# Substitutions in a minibinder against a Planctomycetota acyl-CoA thioesterase

The target was an acyl-CoA thioesterase from Planctomycetota.

Target sequence: MRRPPQGRYLEHRTHVRVRFQEVDSLQVVWHGHYLSYFEDVRVALGRRYGLRYDDIRNAGLRAPVVHLSCDFLAPARFDDELELRARLFEREEAKIEFHYEVFNVGTAALLATGRTVQVFTDERDELLLTLPPFMCAFYERWRDTMQGSHG

Starting minibinder: SPNAEYIKYKLRQLEEGGPFELFLFDVLEYFEFVRERGLLSPEDEEYFEAFKEKAEEGEEAFVEVARAYLRR

A model of the two together, with the target as the first chain:
């Protein structure tokens, strides 16, 4: 059973156009590229709200991805315009949880959904068990911007 | 239809224990996304109006519009 998204969140959307090198001989996007689409919008969200790779690193942390899932619902084809949506859900645990949706702009179809989970480690790759102060401050900074309901 | 598939996906999340408030917001925002692109049929427009109306009446009424939409 898949866990539904819950809680308060920050959201960001980006657009990409499917490139020729991303499709197979049937002009359908190879499924692995959806992981790159997820990364693109996750990075864009981080840039918008101050959760870039460098922000985390400058706080003495690393945040490796430890879980990734994707459901492929409909194909994307060469030259389709895609809208990528990422939601960063606030969690009390020492993790970063993103949920993703990929839409075809021309048809409004939901093409794919996904989820990533990152954990926090220190610079020696030792796992942190509590939410770092950096993330507490991050959530507090954006409290009035966050959407959604208490989970 | 793409609209029906999206509603089905979100309704499944709600049925699996997701919060109603997220379901409500996502359904309304999705129909607005479709409308902004000029992709709402007249029937879909009627359902969008019904969703907006029933959002003020509560969870049971709103979810019933979604179920009726999927039964089409």
């Amino acid at each position: 059973m898949r866990r539904p998204p819950q809680g308060r969140y920050l959201e960001h959307r980006t657009h990409v156009r499917v490139r020729f090198q991303e499709v197979d001989s049937l002009q359908v996007v190879w499924h692995g590229h959806y992981l790159s689409y997820f990364e693109d919008v996750r990075v864009a969200l981080g840039r918008r709200y101050g959760l870039r790779y460098d922000d985390i690193r400058n706080a003495g942390l690393r945040a490796p991805v430890v879980h990734l899932s994707c459901d492929f619902l409909a194909p994307a084809r060469f030259d389709d315009e895609l809208e990528l949506r990422a939601r960063l859900f606030e969690r009390e645990e020492a993790k970063i949880e993103f949920h993703y949706e990929v839409f075809n702009v021309g048809t409004a179809a939901l093409l794919a959904t996904g989820r990533t989970v990152q954990v926090f480690t220190d610079e020696r790759d030792e796992l942190l068990l509590t939410l770092p102060p950096f993330m507490c401050a991050f959530y507090e900074r954006w409290r009035d911007t966050m959407q959604g309901s208490h989970g | 239809s793409p609209n029906a598939e999206y509603i089905k996906y979100k309704l499944r999340q709600l049925e699996e224990g997701g919060p109603f408030e997220l379901f409500l917001f996502d359904v309304l925002e999705y129909f607005e996304f479709v409308r902004e692109r000029g992709l709402l049929s007249p029937e879909d427009e009627e359902y969008f109006e019904a969703f907006k109306e029933k959002a003020e009446e509560g969870e049971e009424a709103f979810v019933e519009v979604a179920r009726a939409y999927l039964r089409r």

All structures and binding effects described here were computed, not measured.

## L to F at position 22, F to R at position 33

Predicted binding was stronger than for the starting design, and this mutant became the best design so far. In the binder's second helix, L22 had rested against target P5 and Y9. The larger F22 also reached Q6, F89, G148 and S149, plausibly filling the site better. R33 traded packing on target F103 and A108 for a salt bridge with E83, beside the like-charged R13.

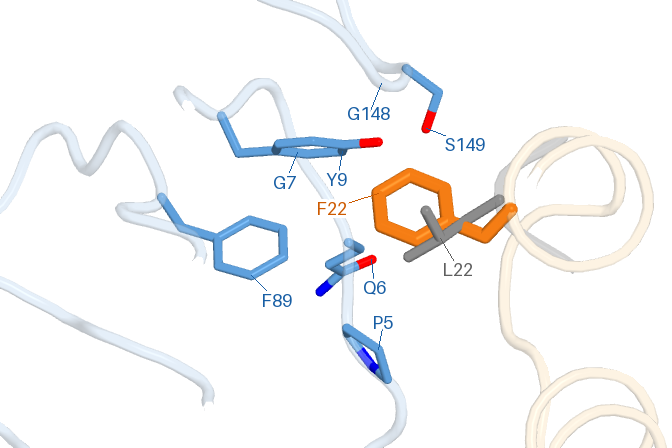
L to F at position 22 near target P5, Y9 and F89, with the old side chain gray, the new one orange and target residues blue. Throughout, dashed lines are the polar contacts of just the one model drawn; the text counts only contacts that most of the models share.

## N to I at position 3, R to F at position 33, R to Q at position 37

This mutant scored above the best design so far and replaced it. The restored F33 lay against target E83, F103 and A108, suggesting that a ring suited this patch better than a positive charge near R13. Q37 gave up a salt bridge to target E83, and I3 made no lasting contact. No substitution could be credited alone.

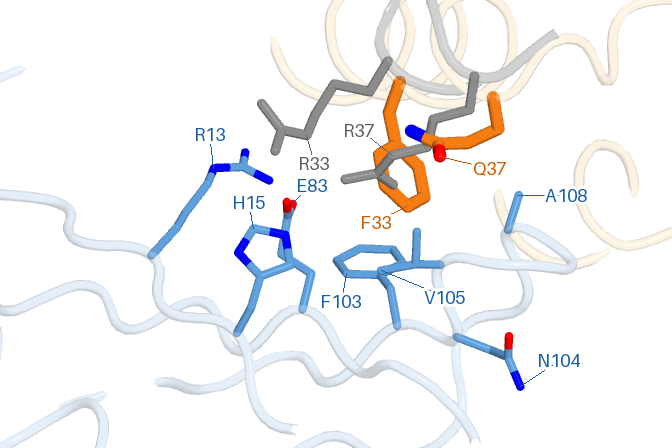
R to F at position 33 and R to Q at position 37, near target E83, F103 and V105.

## R to Q at position 12, E to S at position 21

Predicted binding was essentially unchanged, so neither substitution was kept. Q12 removed a positive charge near target R2, while position 21 only grazed target S149 with either side chain.

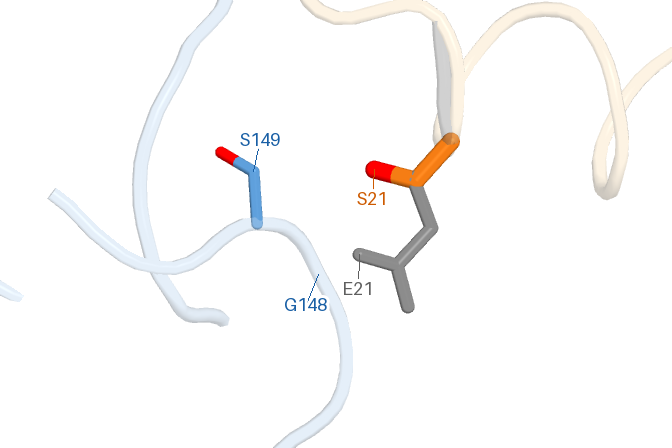
E to S at position 21, beside target G148 and S149.

## P to R at position 2, Y to F at position 6, Q to R at position 13

The mutant scored far below the best design so far and could not be placed reliably. These first-helix positions had touched target A109, F103, L110 and P5. F6 lacked the hydroxyl for Y6's hydrogen bond to target E101, one possible cost.

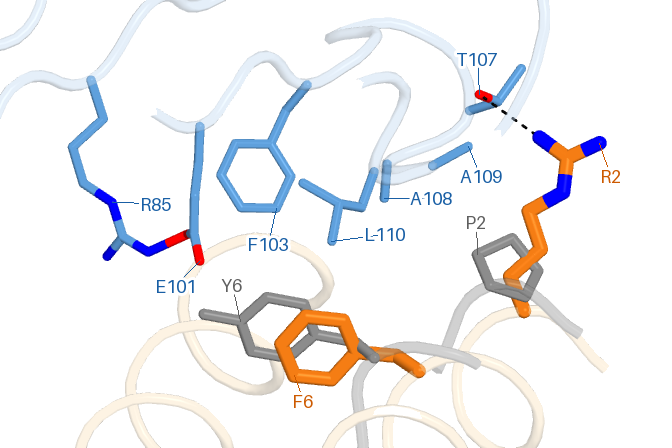
Y to F at position 6 and P to R at position 2, near target E101, F103 and A109.

## D to Y at position 26, E to R at position 29

Predicted binding was much weaker, and the binding position became uncertain. Binder D26 had formed salt bridges with target R85 and R87, and E29 with R13. Replacing both acids, one with a positive residue, probably suited this arginine-rich surface poorly.

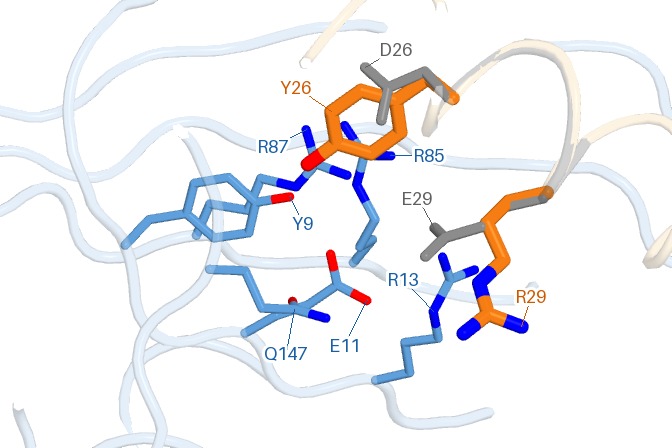
E to R at position 29 and D to Y at position 26, overlaid on the earlier pose near target R13, R85 and R87.

## E to D at position 5, E to S at position 29

The pair scored above the best design so far and was carried forward. Binder E29 had paired with target R13 but also sat near the like-charged E11. The small, neutral S29 engaged neither, perhaps relieving repulsion. Position 5 had no lasting contact before or after. Elsewhere, binder E21 settled against target S149, and D26 lost its bridge to R85 while keeping R87.

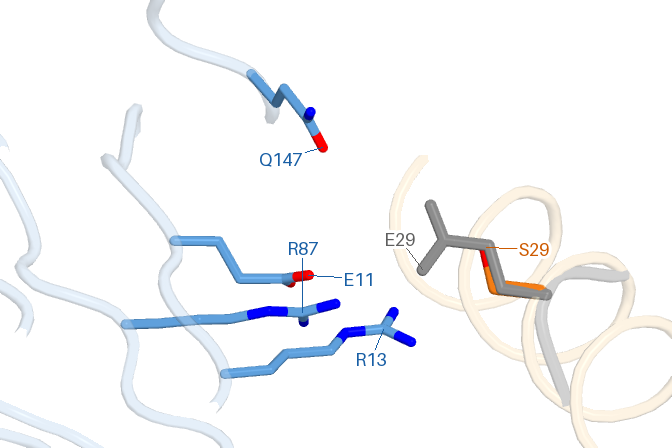
E to S at position 29, near target E11 and R13.

## F to E at position 22, S to E at position 29, L to R at position 39

Predicted binding was far weaker. E22 only brushed the site F22 had filled, likely a poor exchange of nonpolar surface for charge. E29 returned to target R13 and E11. In the loop after the second helix, R39 kept leucine's contact with target T107 and added a hydrogen bond to the G106 backbone.

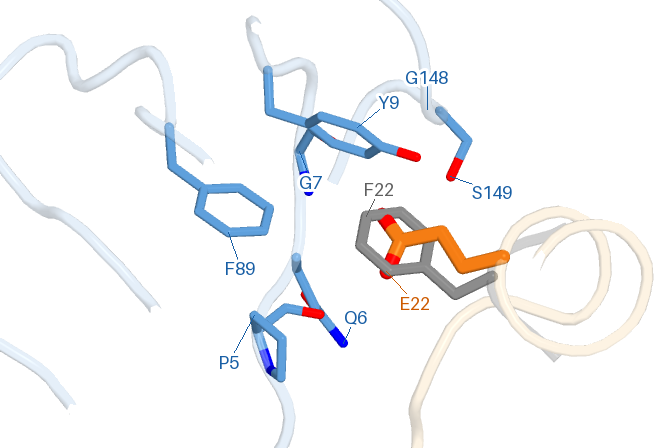
F to E at position 22, among target P5, Y9 and F89.

## Q to R at position 13, F to M at position 22, D to W at position 26

This combination scored far below the best design so far, with no dependable placement. It removed both the binder's ring near target F89 and its acid at target R87, and either loss could have mattered.

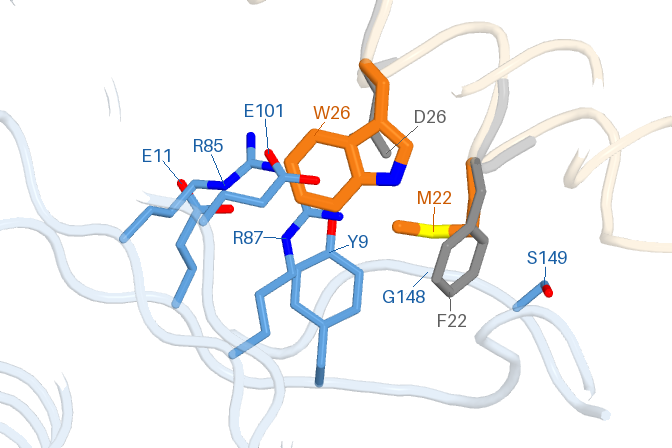
F to M at position 22 and D to W at position 26, overlaid on the earlier pose near target Y9 and R87.

## E to S at position 16, F to M at position 22, Y to L at position 30

Predicted binding was much weaker, and the model found no convincing arrangement. Binder E16 had been peripheral, but Y30 had covered target F103 and A108 and hydrogen-bonded to the A108 backbone. Leucine lacked both the ring and the hydroxyl, and the ring at position 22 was gone too.

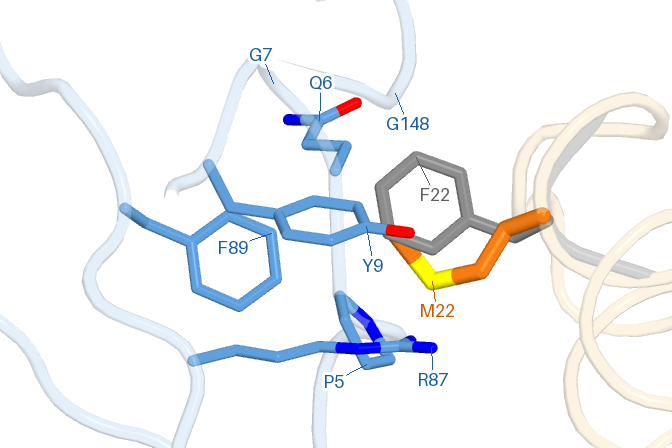
F to M at position 22, overlaid on the earlier pose near target P5, Y9 and F89.

## Y to E at position 6, E to S at position 21, Y to W at position 30

The mutant scored far below the best design so far, without a trustworthy pose. E6 replaced a ring that had lain on target F103 and L110 with an acid that might repel E101. W30 was bulkier than tyrosine and lacked its hydroxyl. S21 had appeared earlier in a neutral pair, making it a less likely cause.

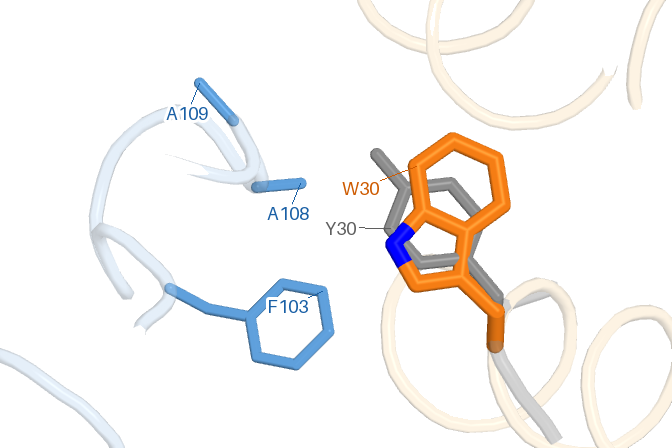
Y to W at position 30, overlaid on the earlier pose near target F103 and A108.

## P to M at position 19, F to S at position 25

Predicted binding was far weaker. In the binder's first loop, M19 kept proline's contact with target Q6 and reached S149 and G151, but S25 lost the ring's packing against Q147. That loss, or a more flexible loop, may have outweighed the added reach.

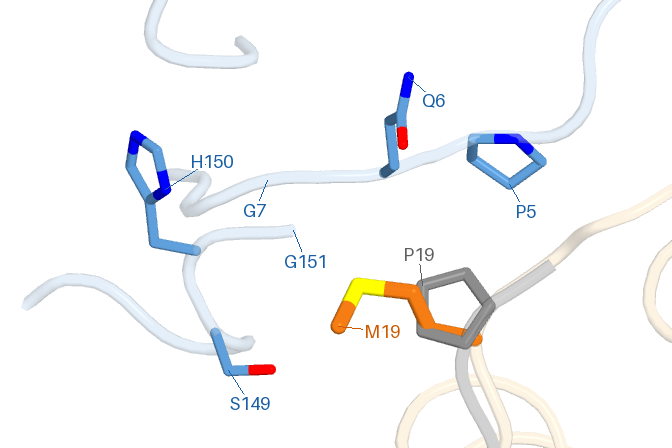
P to M at position 19, near target Q6, S149 and G151.

## G to W at position 17, G to D at position 18, D to W at position 26

These substitutions scored far below the best design so far, and the binder shifted. W17 leaned on target P4, which both glycines had only skimmed, while D18 made no lasting contact. W26 lay against target P5, R87 and E101 but could not form the salt bridge. Losing the glycines may also have strained the loop.

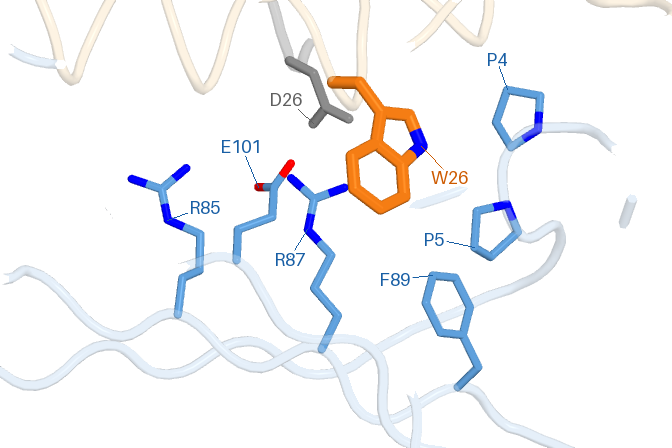
D to W at position 26, near target P5, R87 and E101.

## D to S at position 26, Y to M at position 30, L to Y at position 39

Predicted binding was much weaker, with the placement unresolved. Serine added no bulk at position 26, hinting that the missing charge mattered, although the binder also lost Y30's ring and hydroxyl and the leucine against target T107.

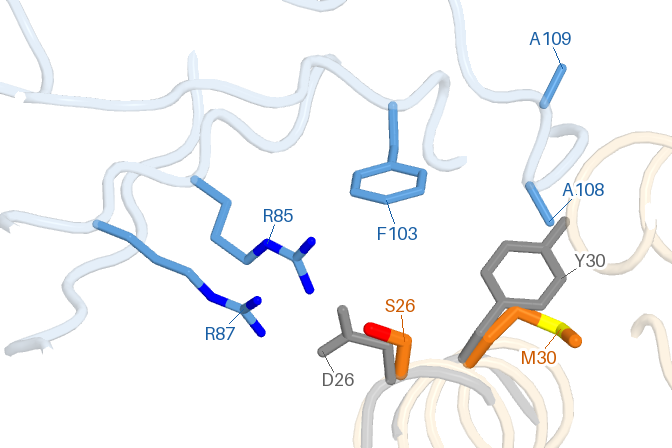
Y to M at position 30 and D to S at position 26, overlaid on the earlier pose near target R87, F103 and A108.

## P to R at position 2, I to L at position 7, F to E at position 22

The mutant scored far below the best design so far. R2 left proline's spot on target A109 for A108 and a hydrogen bond to the T107 backbone, and position 7 stayed off the interface. E22 retained only target Y9 from the ring's contacts, a likely source of the drop.

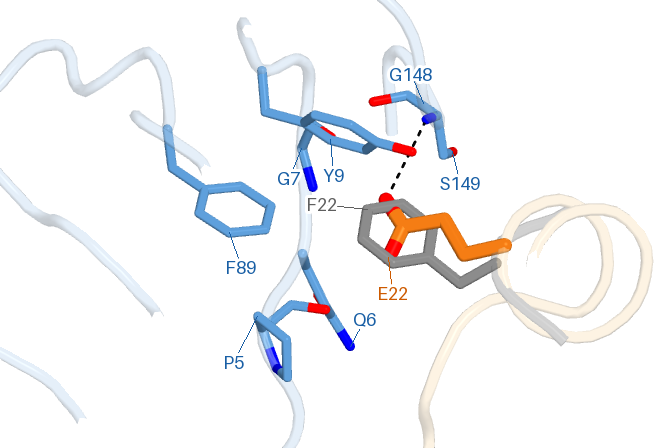
F to E at position 22, near target P5, Y9 and F89.

## E to N at position 21, F to Y at position 25

Predicted binding was weaker. N21 stayed against target S149 and gained a hydrogen bond to the G148 backbone. Y25 only brushed target Q147, where phenylalanine had packed, so the added hydroxyl may have unseated the ring.

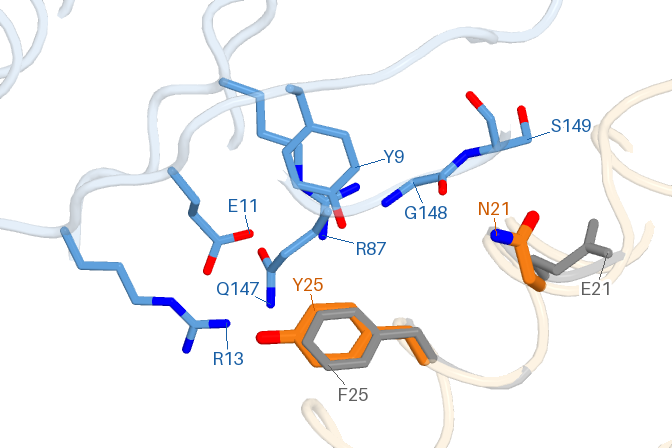
F to Y at position 25 and E to N at position 21, near target Q147, G148 and S149.

## Y to N at position 9, L to N at position 39

This pair scored far below the best design so far. Binder Y9 had covered target L110 and T113, whereas N9 hardly reached L110. N39 exchanged packing on target T107 for a hydrogen bond to the G106 backbone. Small polar side chains apparently could not replace the lost nonpolar contact.

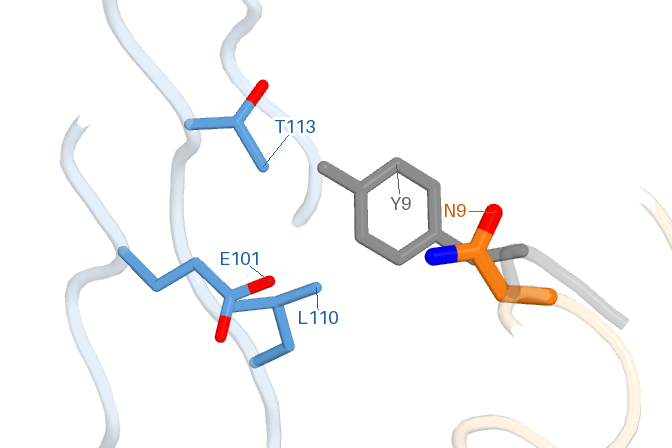
Y to N at position 9, near target L110 and T113.

## P to L at position 2, Q to I at position 37

Predicted binding was far weaker, and no reliable pose emerged. Binder P2 had rested on target A109, and Q37 had only grazed V105. These modest contacts did not explain so large a drop.

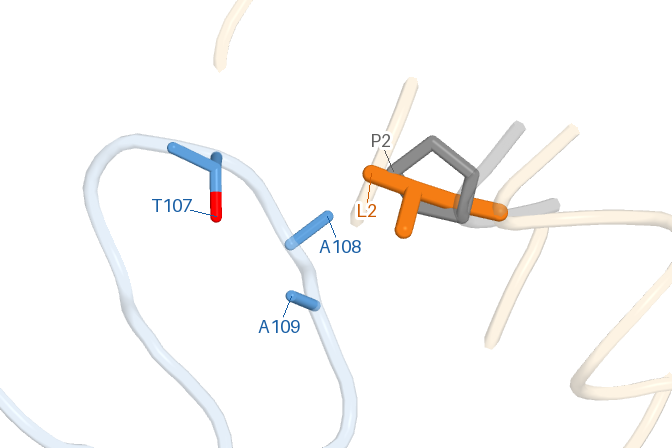
P to L at position 2, near target A108 and A109.

## Q to R at position 13, F to E at position 22, K to A at position 54

The mutant scored far below the best design so far. R13 lost glutamine's contact with target P5, and position 54, in the third helix, stayed off the interface. E22 found a salt bridge with target R87 but abandoned the ring's packing, apparently a poor trade.

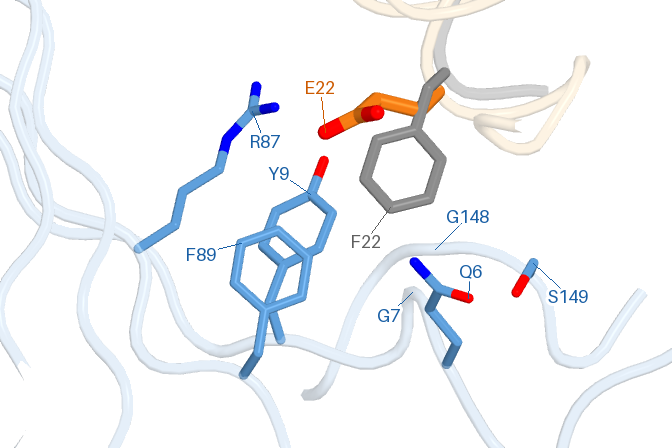
F to E at position 22, near target Y9, R87 and F89.

## F to W at position 22, S to T at position 29, Y to M at position 30

Predicted binding was much weaker, and the binder's placement was uncertain. W22 may have been too large for phenylalanine's site, but M30 also removed the hydrogen bond to target A108. S29 had made no lasting contact.

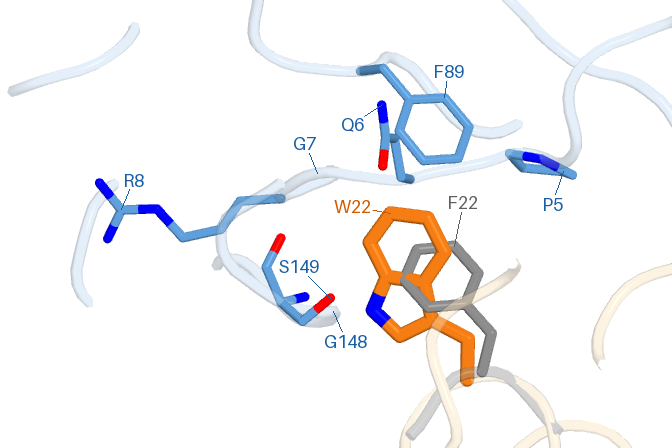
F to W at position 22, overlaid on the earlier pose near target P5, F89 and G148.

## What this target wants from a binder

The best design overall scored far above the start, with a confidently predicted interface. It carried N to I at position 3, E to D at position 5, L to F at position 22, E to S at position 29 and R to Q at position 37.

Final minibinder: SPIADYIKYKLRQLEEGGPFEFFLFDVLSYFEFVREQGLLSPEDEEYFEAFKEKAEEGEEAFVEVARAYLRR

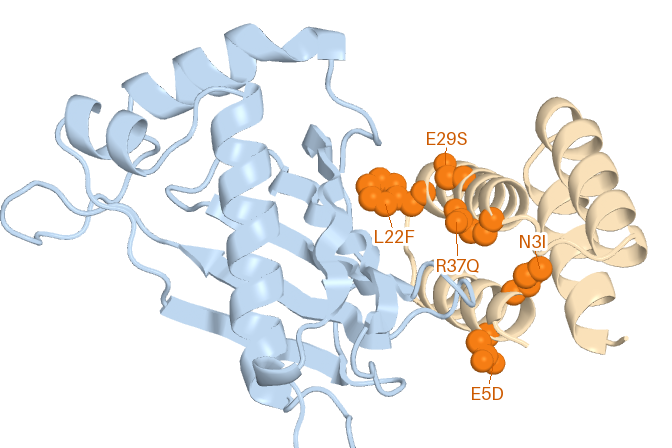
The final complex, with the target pale blue, the binder pale orange and side chains differing from the start as orange spheres.

Because substitutions always came in groups, preferences at single positions remained inferences. The predictions favored aromatic binder side chains on two patches. F22 sat among target P5, Y9 and F89, with binder F25 nearby on Q147. Binder Y6, Y9, Y30 and F33 covered the surface around target F103, A108 and L110, with Y6 and Y30 also hydrogen-bonding to E101 and the A108 backbone.

The favored charge pattern kept binder D26 against target R87 and K10 against E101, with a small neutral residue at position 29. At the edges, the best design retained P2, Q13, P19 and L39.

The predictions argued against an acid at position 22, removing the acid at position 26, and replacing the tyrosines at positions 6, 9 or 30. Mutants that gave up aromatic packing while gaining a hydrogen bond or salt bridge generally scored lower.